# Editing a minibinder against a Chloroflexota four helix bundle protein

The target was a four helix bundle protein from unclassified Chloroflexota.

Target sequence: MATAPRNIQERTFEFGVRVIRLVDRLPRTNAGNMIGQQLIRAGTSVGANMQEADAAESKKDFIHKTGIALKEAKESYYWLRLVDATLLPNDAEVKALMQEARELSLSLGAIKSRASKSRLVRRNSVSS

Starting binder sequence: MADDRREELRSLARRVREKLEKRASRIRSSGNLGPSERFALLFELDAIKDVFVRVVRALNSGDPSDASLAFVRSILDAMLDELDDFDD

Modelled complex:
Amino acid sequence: MATAPRNIQERTFEFGVRVIRLVDRLPRTNAGNMIGQQLIRAGTSVGANMQEADAAESKKDFIHKTGIALKEAKESYYWLRLVDATLLPNDAEVKALMQEARELSLSLGAIKSRASKSRLVRRNSVSS
Amino acid sequence: MADDRREELRSLARRVREKLEKRASRIRSSGNLGPSERFALLFELDAIKDVFVRVVRALNSGDPSDASLAFVRSILDAMLDELDDFDD
Repeated sequence: MATAPRNIQERTFEFGVRVIRLVDRLPRTNAGNMIGQQLIRAGTSVGANMQEADAAESKKDFIHKTGIALKEAKESYYWLRLVDATLLPNDAEVKALMQEARELSLSLGAIKSRASKSRLVRRNSVSS
Repeated sequence: MADDRREELRSLARRVREKLEKRASRIRSSGNLGPSERFALLFELDAIKDVFVRVVRALNSGDPSDASLAFVRSILDAMLDELDDFDD
């Protein structure tokens, strides 16, 4: 049964966990509350969409869900840049999460690109 | 008054969108950038664009609060500041 690489599945899940923990440390200001809500949504959606991609029944569905995860990783990156610039400057976890969001975006982009170009990846396909 | 603020913010958003488009075009057409550098710059720009789309949807939603409009203004101002810095 073909599935997404275990490393990317675990990385995207862990990214969401770390985002949740970071948001709990944001200042309780209008900006902190509103950016935090956006960052949680985007950050947890990366892993949620990769779980859906893992369960995809077609190549087209896999590419679509991976593309959504990629978009959410990029969005998470920008919200984290705003946190770094304003709410929690000089915070090591913010900077680490920015780096991870960028790396996840590159990895998800590569995964999506390989799936888009792969015409003959079917071996013992699990699709019905 | 709230209608005037929303229209002012829509004008700001149009300005952000124009700068995003111009920056993307400049990056794609620059002969001075290697492929890695071009990719990195477009990644940063795409990250801004994804948030910009979300902010514009919030601006156009039914009845945004004063706090929501102030937040939208702050984000759009930050985007303009960043995009103006990139216009060198």

All structures and binding effects described here were predicted by computation, and none was measured.

## 1. A78I

The first candidate, A78I in the binder's third helix, ranked higher than the starting design. Alanine had only grazed the target's L82, whereas isoleucine packed against it, probably because the larger nonpolar side chain could bridge the gap. Hydrogen bonds also appeared between the binder's A67 backbone and target N30, and between binder E82 and target Y78. The edit was carried forward.

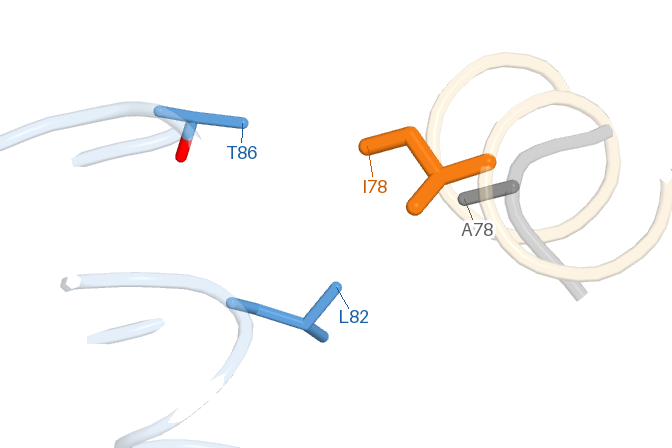
Binder edit A78I beside target L82 and T86, with the old side chain gray, the new one orange and target residues blue. These views use one predicted model apiece and draw its polar contacts as dashes; the description keeps to bonds found in a majority of the models.

## 2. A58M

Adding A58M, in the binder's second helix, was predicted to be helpful. The alanine had made no consistent contact with the target, while methionine rested against the target's Q38. Its long, flexible side chain likely covered surface that a methyl group could not reach. The best design so far now carried A78I and A58M.

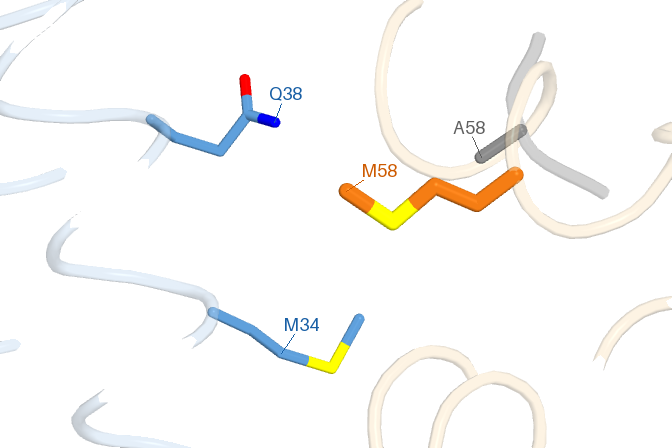
Binder edit A58M with target M34 and Q38.

## 3. F71I

F71I, in the third helix, underperformed the best design so far in silico and was dropped. Phenylalanine had nestled against a hydrophobic patch formed by target A31, M34, I35 and W79. Isoleucine met N30, A31 and M34 but missed I35 and W79, suggesting that it was too small to span the patch. Binder A67 also traded its backbone hydrogen bond to target N30 for a packing contact.

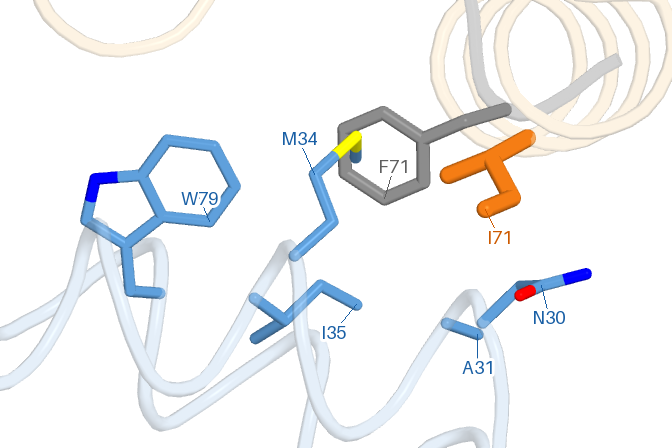
Binder edit F71I among target N30, A31, M34, I35 and W79.

## 4. A47R

In the second helix, A47R was predicted to be severely damaging. Alanine had lightly brushed target K74, Y77 and Y78. With arginine, the binder could not be placed reliably, so its new contacts were unknown. A long, positively charged side chain plausibly found too little room beside the lysine and tyrosines. Alanine stayed.

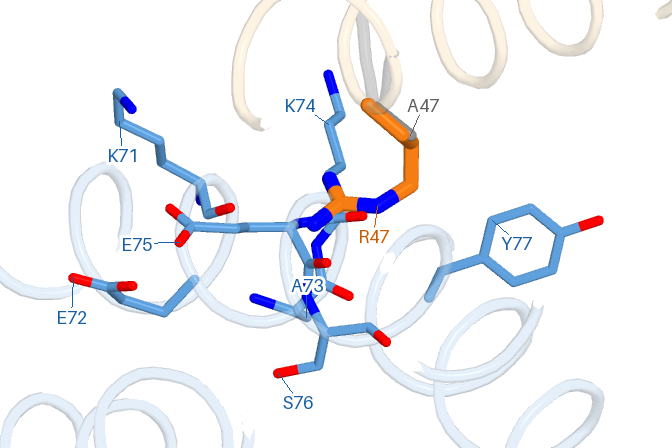
Binder edit A47R laid onto the earlier design's pose, with target residues K71 through Y77.

## 5. F71Y

The candidate carrying F71Y ranked far lower and was discarded. Phenylalanine had lain against target A31, M34, I35 and W79, but the tyrosine version yielded no trustworthy arrangement of the complex. Tyrosine adds only a hydroxyl group, which may have been crowded or left without a hydrogen-bond partner in this nonpolar patch.

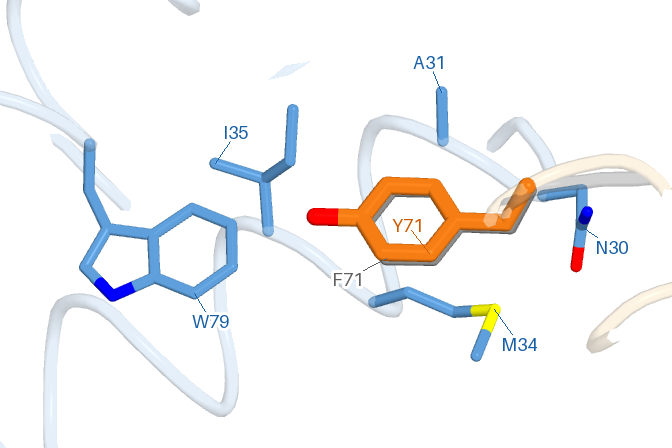
Binder edit F71Y laid onto the earlier design's pose, with target N30, A31, M34, I35 and W79.

## 6. I75T

I75T, in the third helix, was computed to be unfavorable. Isoleucine had packed against target L82, which the smaller, more polar threonine scarcely reached. The salt bridge from binder D50 to target K71 also disappeared, although thinner hydrophobic cover over L82 seemed the more direct explanation. The edit was not kept.

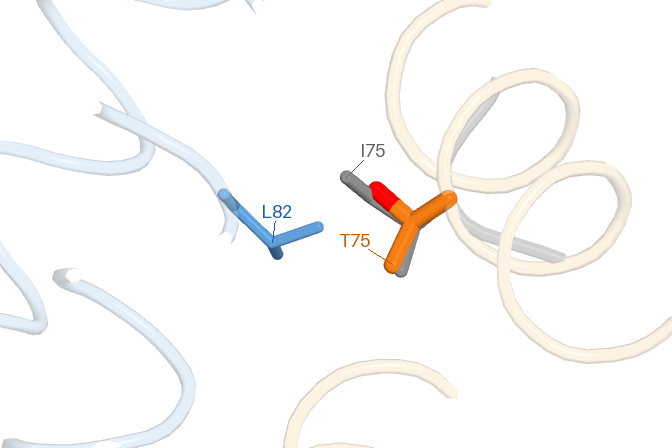
Binder edit I75T next to target L82.

## 7. V51Y

With V51Y in the second helix, the binder underperformed by a wide margin in silico. Valine had fitted against target Y78 and W79, whereas the candidate's position on the target was too uncertain to interpret. The space beside those aromatic rings probably could not hold another bulky ring, and valine was retained.

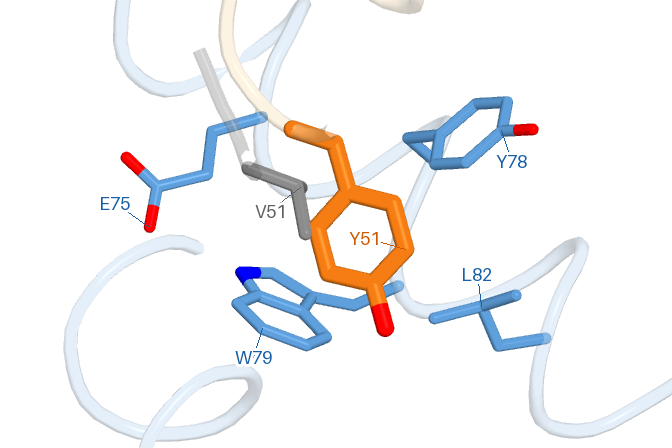
Binder edit V51Y with target E75, Y78, W79 and L82.

## 8. I78L

I78L ranked lower than the best design so far. The third-helix isoleucine had sat snugly against target L82, but leucine made only glancing contact, much as the original alanine had. Since leucine and isoleucine are the same size and branch at different points, shape appeared to matter as well as hydrophobicity. Isoleucine remained.

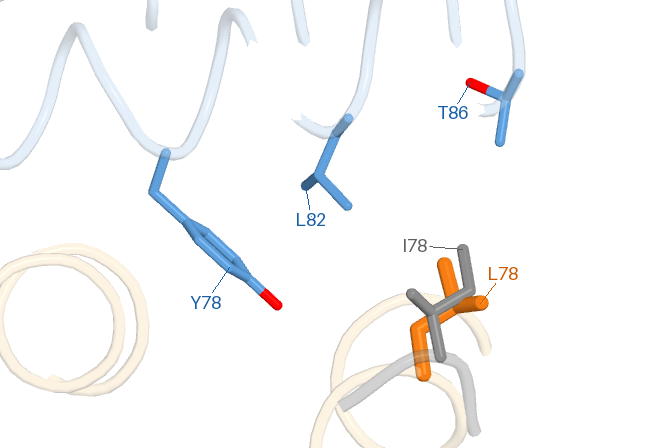
Binder edit I78L near target Y78, L82 and T86.

## 9. F43G

F43G, in the second helix, was predicted to be very harmful and was rejected. The phenylalanine ring had contacted target K74, Y77, R102 and S105, while glycine only skimmed K74. Neighboring binder E44 also lost its hydrogen bond and packing with target Y77 and its salt bridge with target R81. The ring therefore seemed to hold this whole region in position.

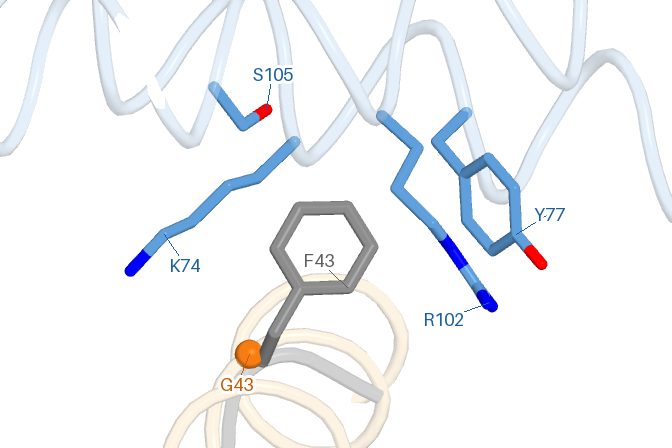
Binder edit F43G with target K74, Y77, R102 and S105.

## 10. D46Y

The second-helix edit D46Y was predicted to be tolerated, with no clear gain. Aspartate had formed a salt bridge with target K74, which tyrosine hardly touched. Binder D50 also lost its salt bridge with target K71, and binder R54 came close to that like-charged lysine. These contacts did not explain why the ranking held. The edit was not adopted.

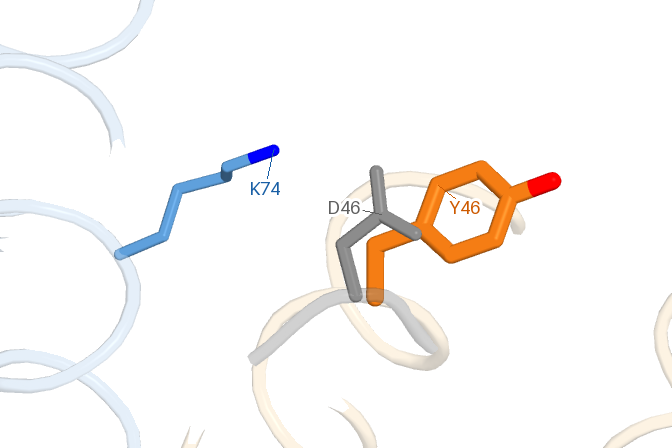
Binder edit D46Y beside target K74.

## 11. F43D

F43D was computed to be strongly unfavorable. Aspartate packed against target K74 and formed a salt bridge with it, but gave up the ring's contacts with target Y77, R102 and S105. As with glycine, binder E44 lost its hold on target Y77 and R81. A new charge pair evidently could not replace broad aromatic packing, so phenylalanine stayed.

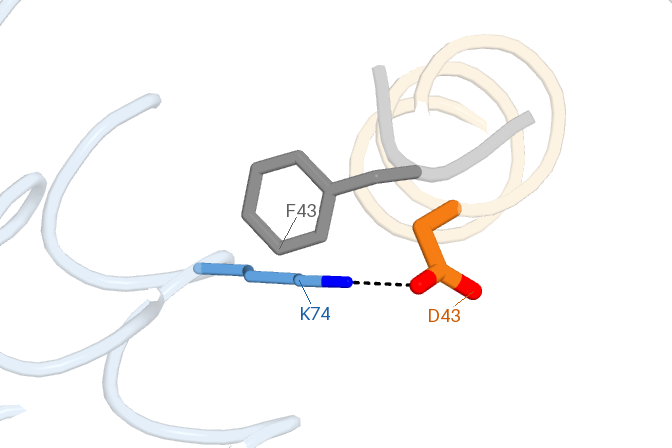
Binder edit F43D with target K74, the old binder laid onto the new pose.

## 12. V51P

The V51P candidate ranked about level with the best design so far and was set aside. Proline preserved valine's packing with target Y78 and W79 and also reached target E75. Meanwhile, binder D50 lay near the like charge of E75, and binder E82 lost its hydrogen bond to target Y78. Although proline often strains helices, its compactness may have suited a site where tyrosine had fared poorly.

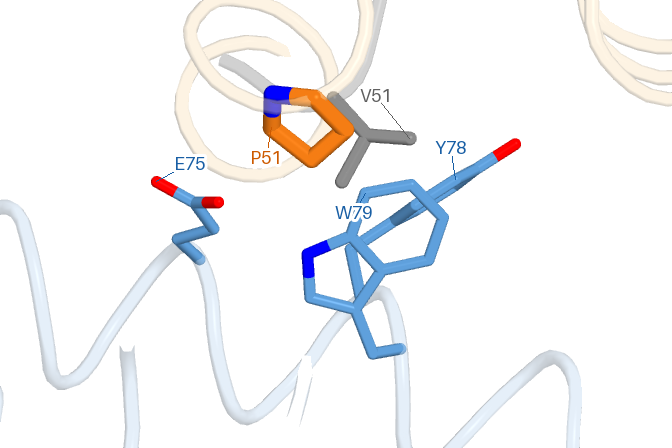
Binder edit V51P with target E75, Y78 and W79.

## 13. A40N

A40N, in the second helix, was predicted to be harmless but no real help. Alanine had been at the fringe of target R102, and asparagine formed a hydrogen bond with it. Such a bond can yield little because both partners must give up bonds to water, which may have happened here. The edit was left out.

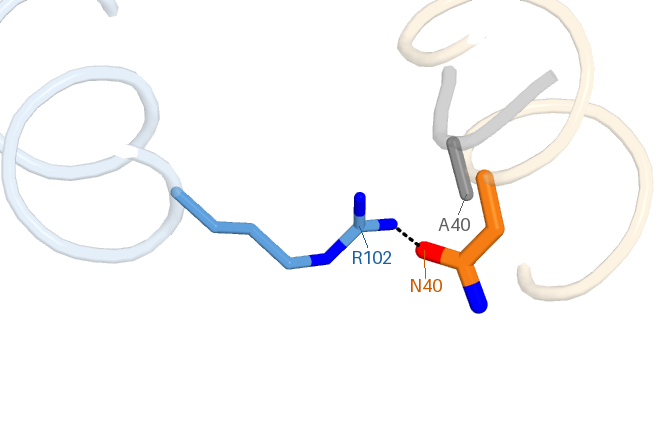
Binder edit A40N next to target R102.

## 14. D46Q

The candidate with D46Q underperformed in silico and was dropped. Neutral glutamine leaned against target K74 without the salt bridge that aspartate had made. Losing that attraction may have contributed, but tyrosine had also lost it without a penalty, so the contacts did not fully account for the result.

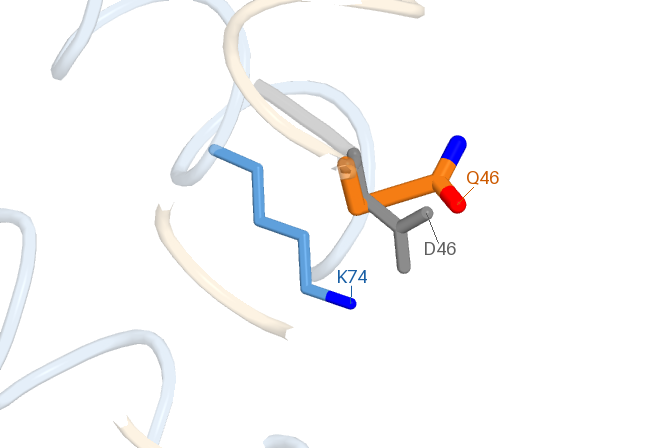
Binder edit D46Q beside target K74.

## 15. A47G

A47G was computed to be roughly neutral. Alanine had lightly touched target K74, Y77 and Y78, and glycine still brushed K74 and Y78. Binder D46 and E82 gained packing against target K74 and Y78, respectively, while binder F71 lost contact with target A31. Together with the arginine result, this suggested a position suited to small residues. Alanine was retained.

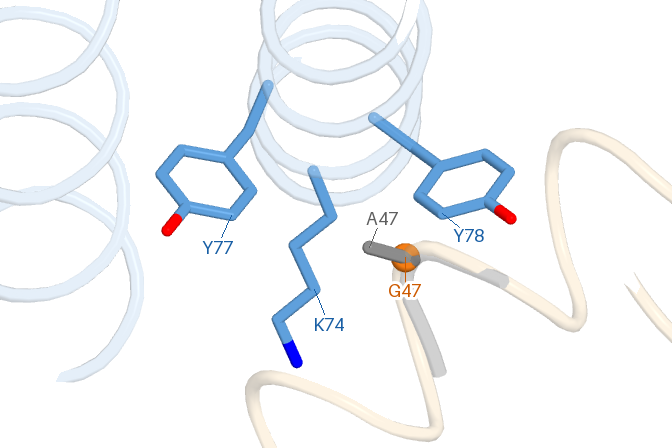
Binder edit A47G with target K74, Y77 and Y78.

## 16. D50A

D50A, in the second helix, greatly outperformed the best design so far in silico. Aspartate had packed against target K71 and E75 and formed a salt bridge with K71. Alanine kept only the contact with E75, while binder D46 gained packing against target K74. Removing a negative charge from beside the acidic E75 probably outweighed the lost salt bridge, and alanine's preference for helices may have helped. The edit joined A78I and A58M.

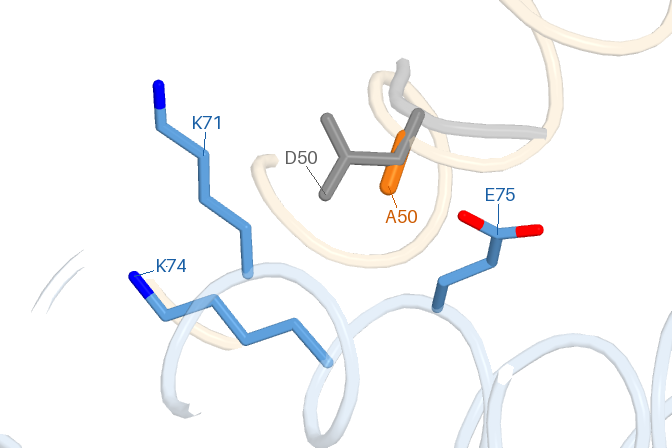
Binder edit D50A with target K71, K74 and E75.

## 17. R54K

Against this updated design, R54K in the second helix ranked about the same. Like arginine, lysine packed against target E75, formed a salt bridge with it and sat near the positive charge of target R41, though it no longer packed against R41. The unchanged charge pattern likely explained the similar outcome. Arginine stayed.

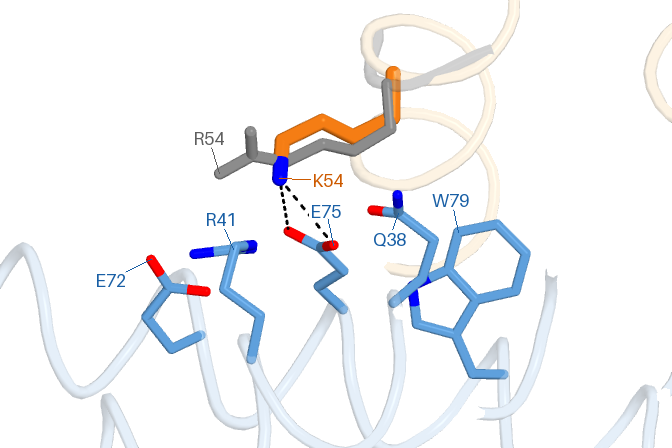
Binder edit R54K among target Q38, R41, E72, E75 and W79.

## 18. G62P

In a binder loop, G62P was predicted to be tolerated, leaving the ranking essentially unchanged. Neither glycine nor proline made lasting contact with the target. Proline restricts backbone motion, but any stiffening here brought no apparent benefit, and the edit was not carried forward.

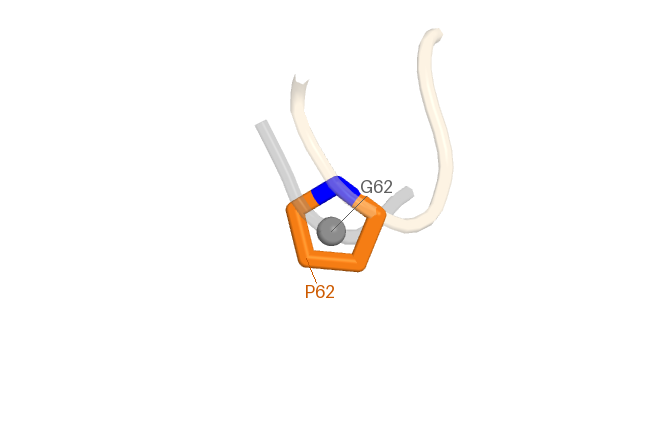
Binder edit G62P, with no target residue close enough to be drawn.

## 19. R54Q

R54Q ranked neither clearly higher nor lower than the best design so far. Glutamine still packed against target E75 but lacked arginine's salt bridge to it, as well as the packing and like-charge proximity with target R41. The lost attraction and the relieved repulsion may have roughly canceled. The edit was not kept.

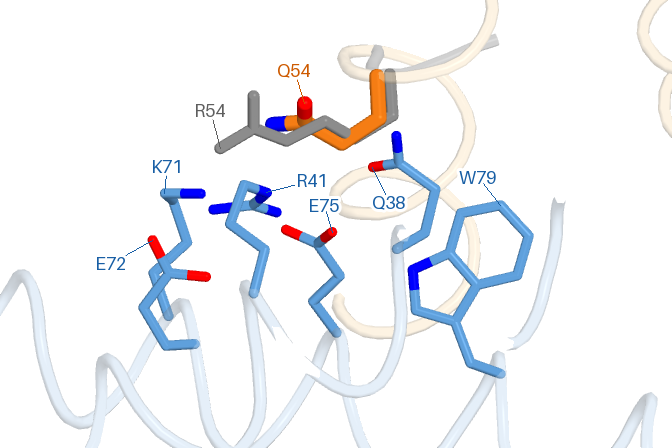
Binder edit R54Q among target Q38, R41, K71, E72, E75 and W79.

## The final design and what this target wants

The best design overall combined A58M, D50A and A78I. It ranked far higher than the starting design, and its interface was predicted with confidence.

Final binder sequence: MADDRREELRSLARRVREKLEKRASRIRSSGNLGPSERFALLFELDAIKAVFVRVVRMLNSGDPSDASLAFVRSILDIMLDELDDFDD

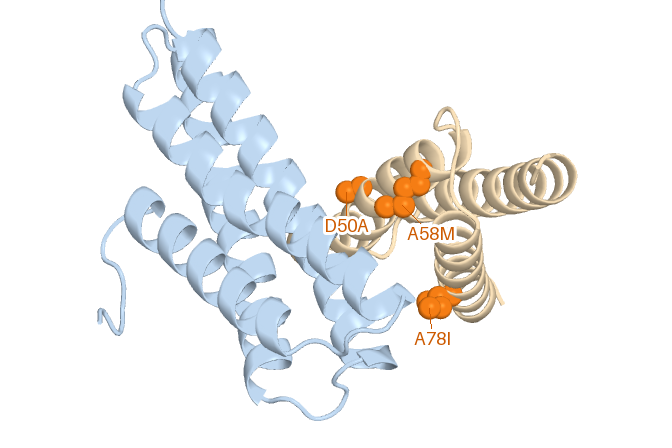
The whole final complex, with the target pale blue, the binder pale orange and side chains that differ from the start shown as orange spheres.

The predictions favored phenylalanine anchors at binder positions 43 and 71. F43 lay against target K74, Y77, R102 and S105, and F71 covered target A31, M34, I35 and W79. They also favored isoleucine at binder positions 75 and 78, near target L82, and methionine at 58, reaching target Q38. In the final model, binder I48 and M79 packed against target Y78, binder F39 met target L106, and binder E44 and E82 formed salt bridges with target R81, although no edit tested those positions.

Along the binder's second helix, the predictions favored a small residue at 47, a compact one at 51, and alanine over aspartate at 50, opposite target E75. Salt bridges were a less dependable guide: binder position 54 accepted lysine or glutamine in place of arginine, while aspartate at 46 was matched by tyrosine but not by glutamine.

The binder changes to avoid, by these predictions, were replacing either phenylalanine anchor, putting bulky side chains at 47 or 51, loosening the packing against target L82, and placing a negative charge at 50 beside target E75.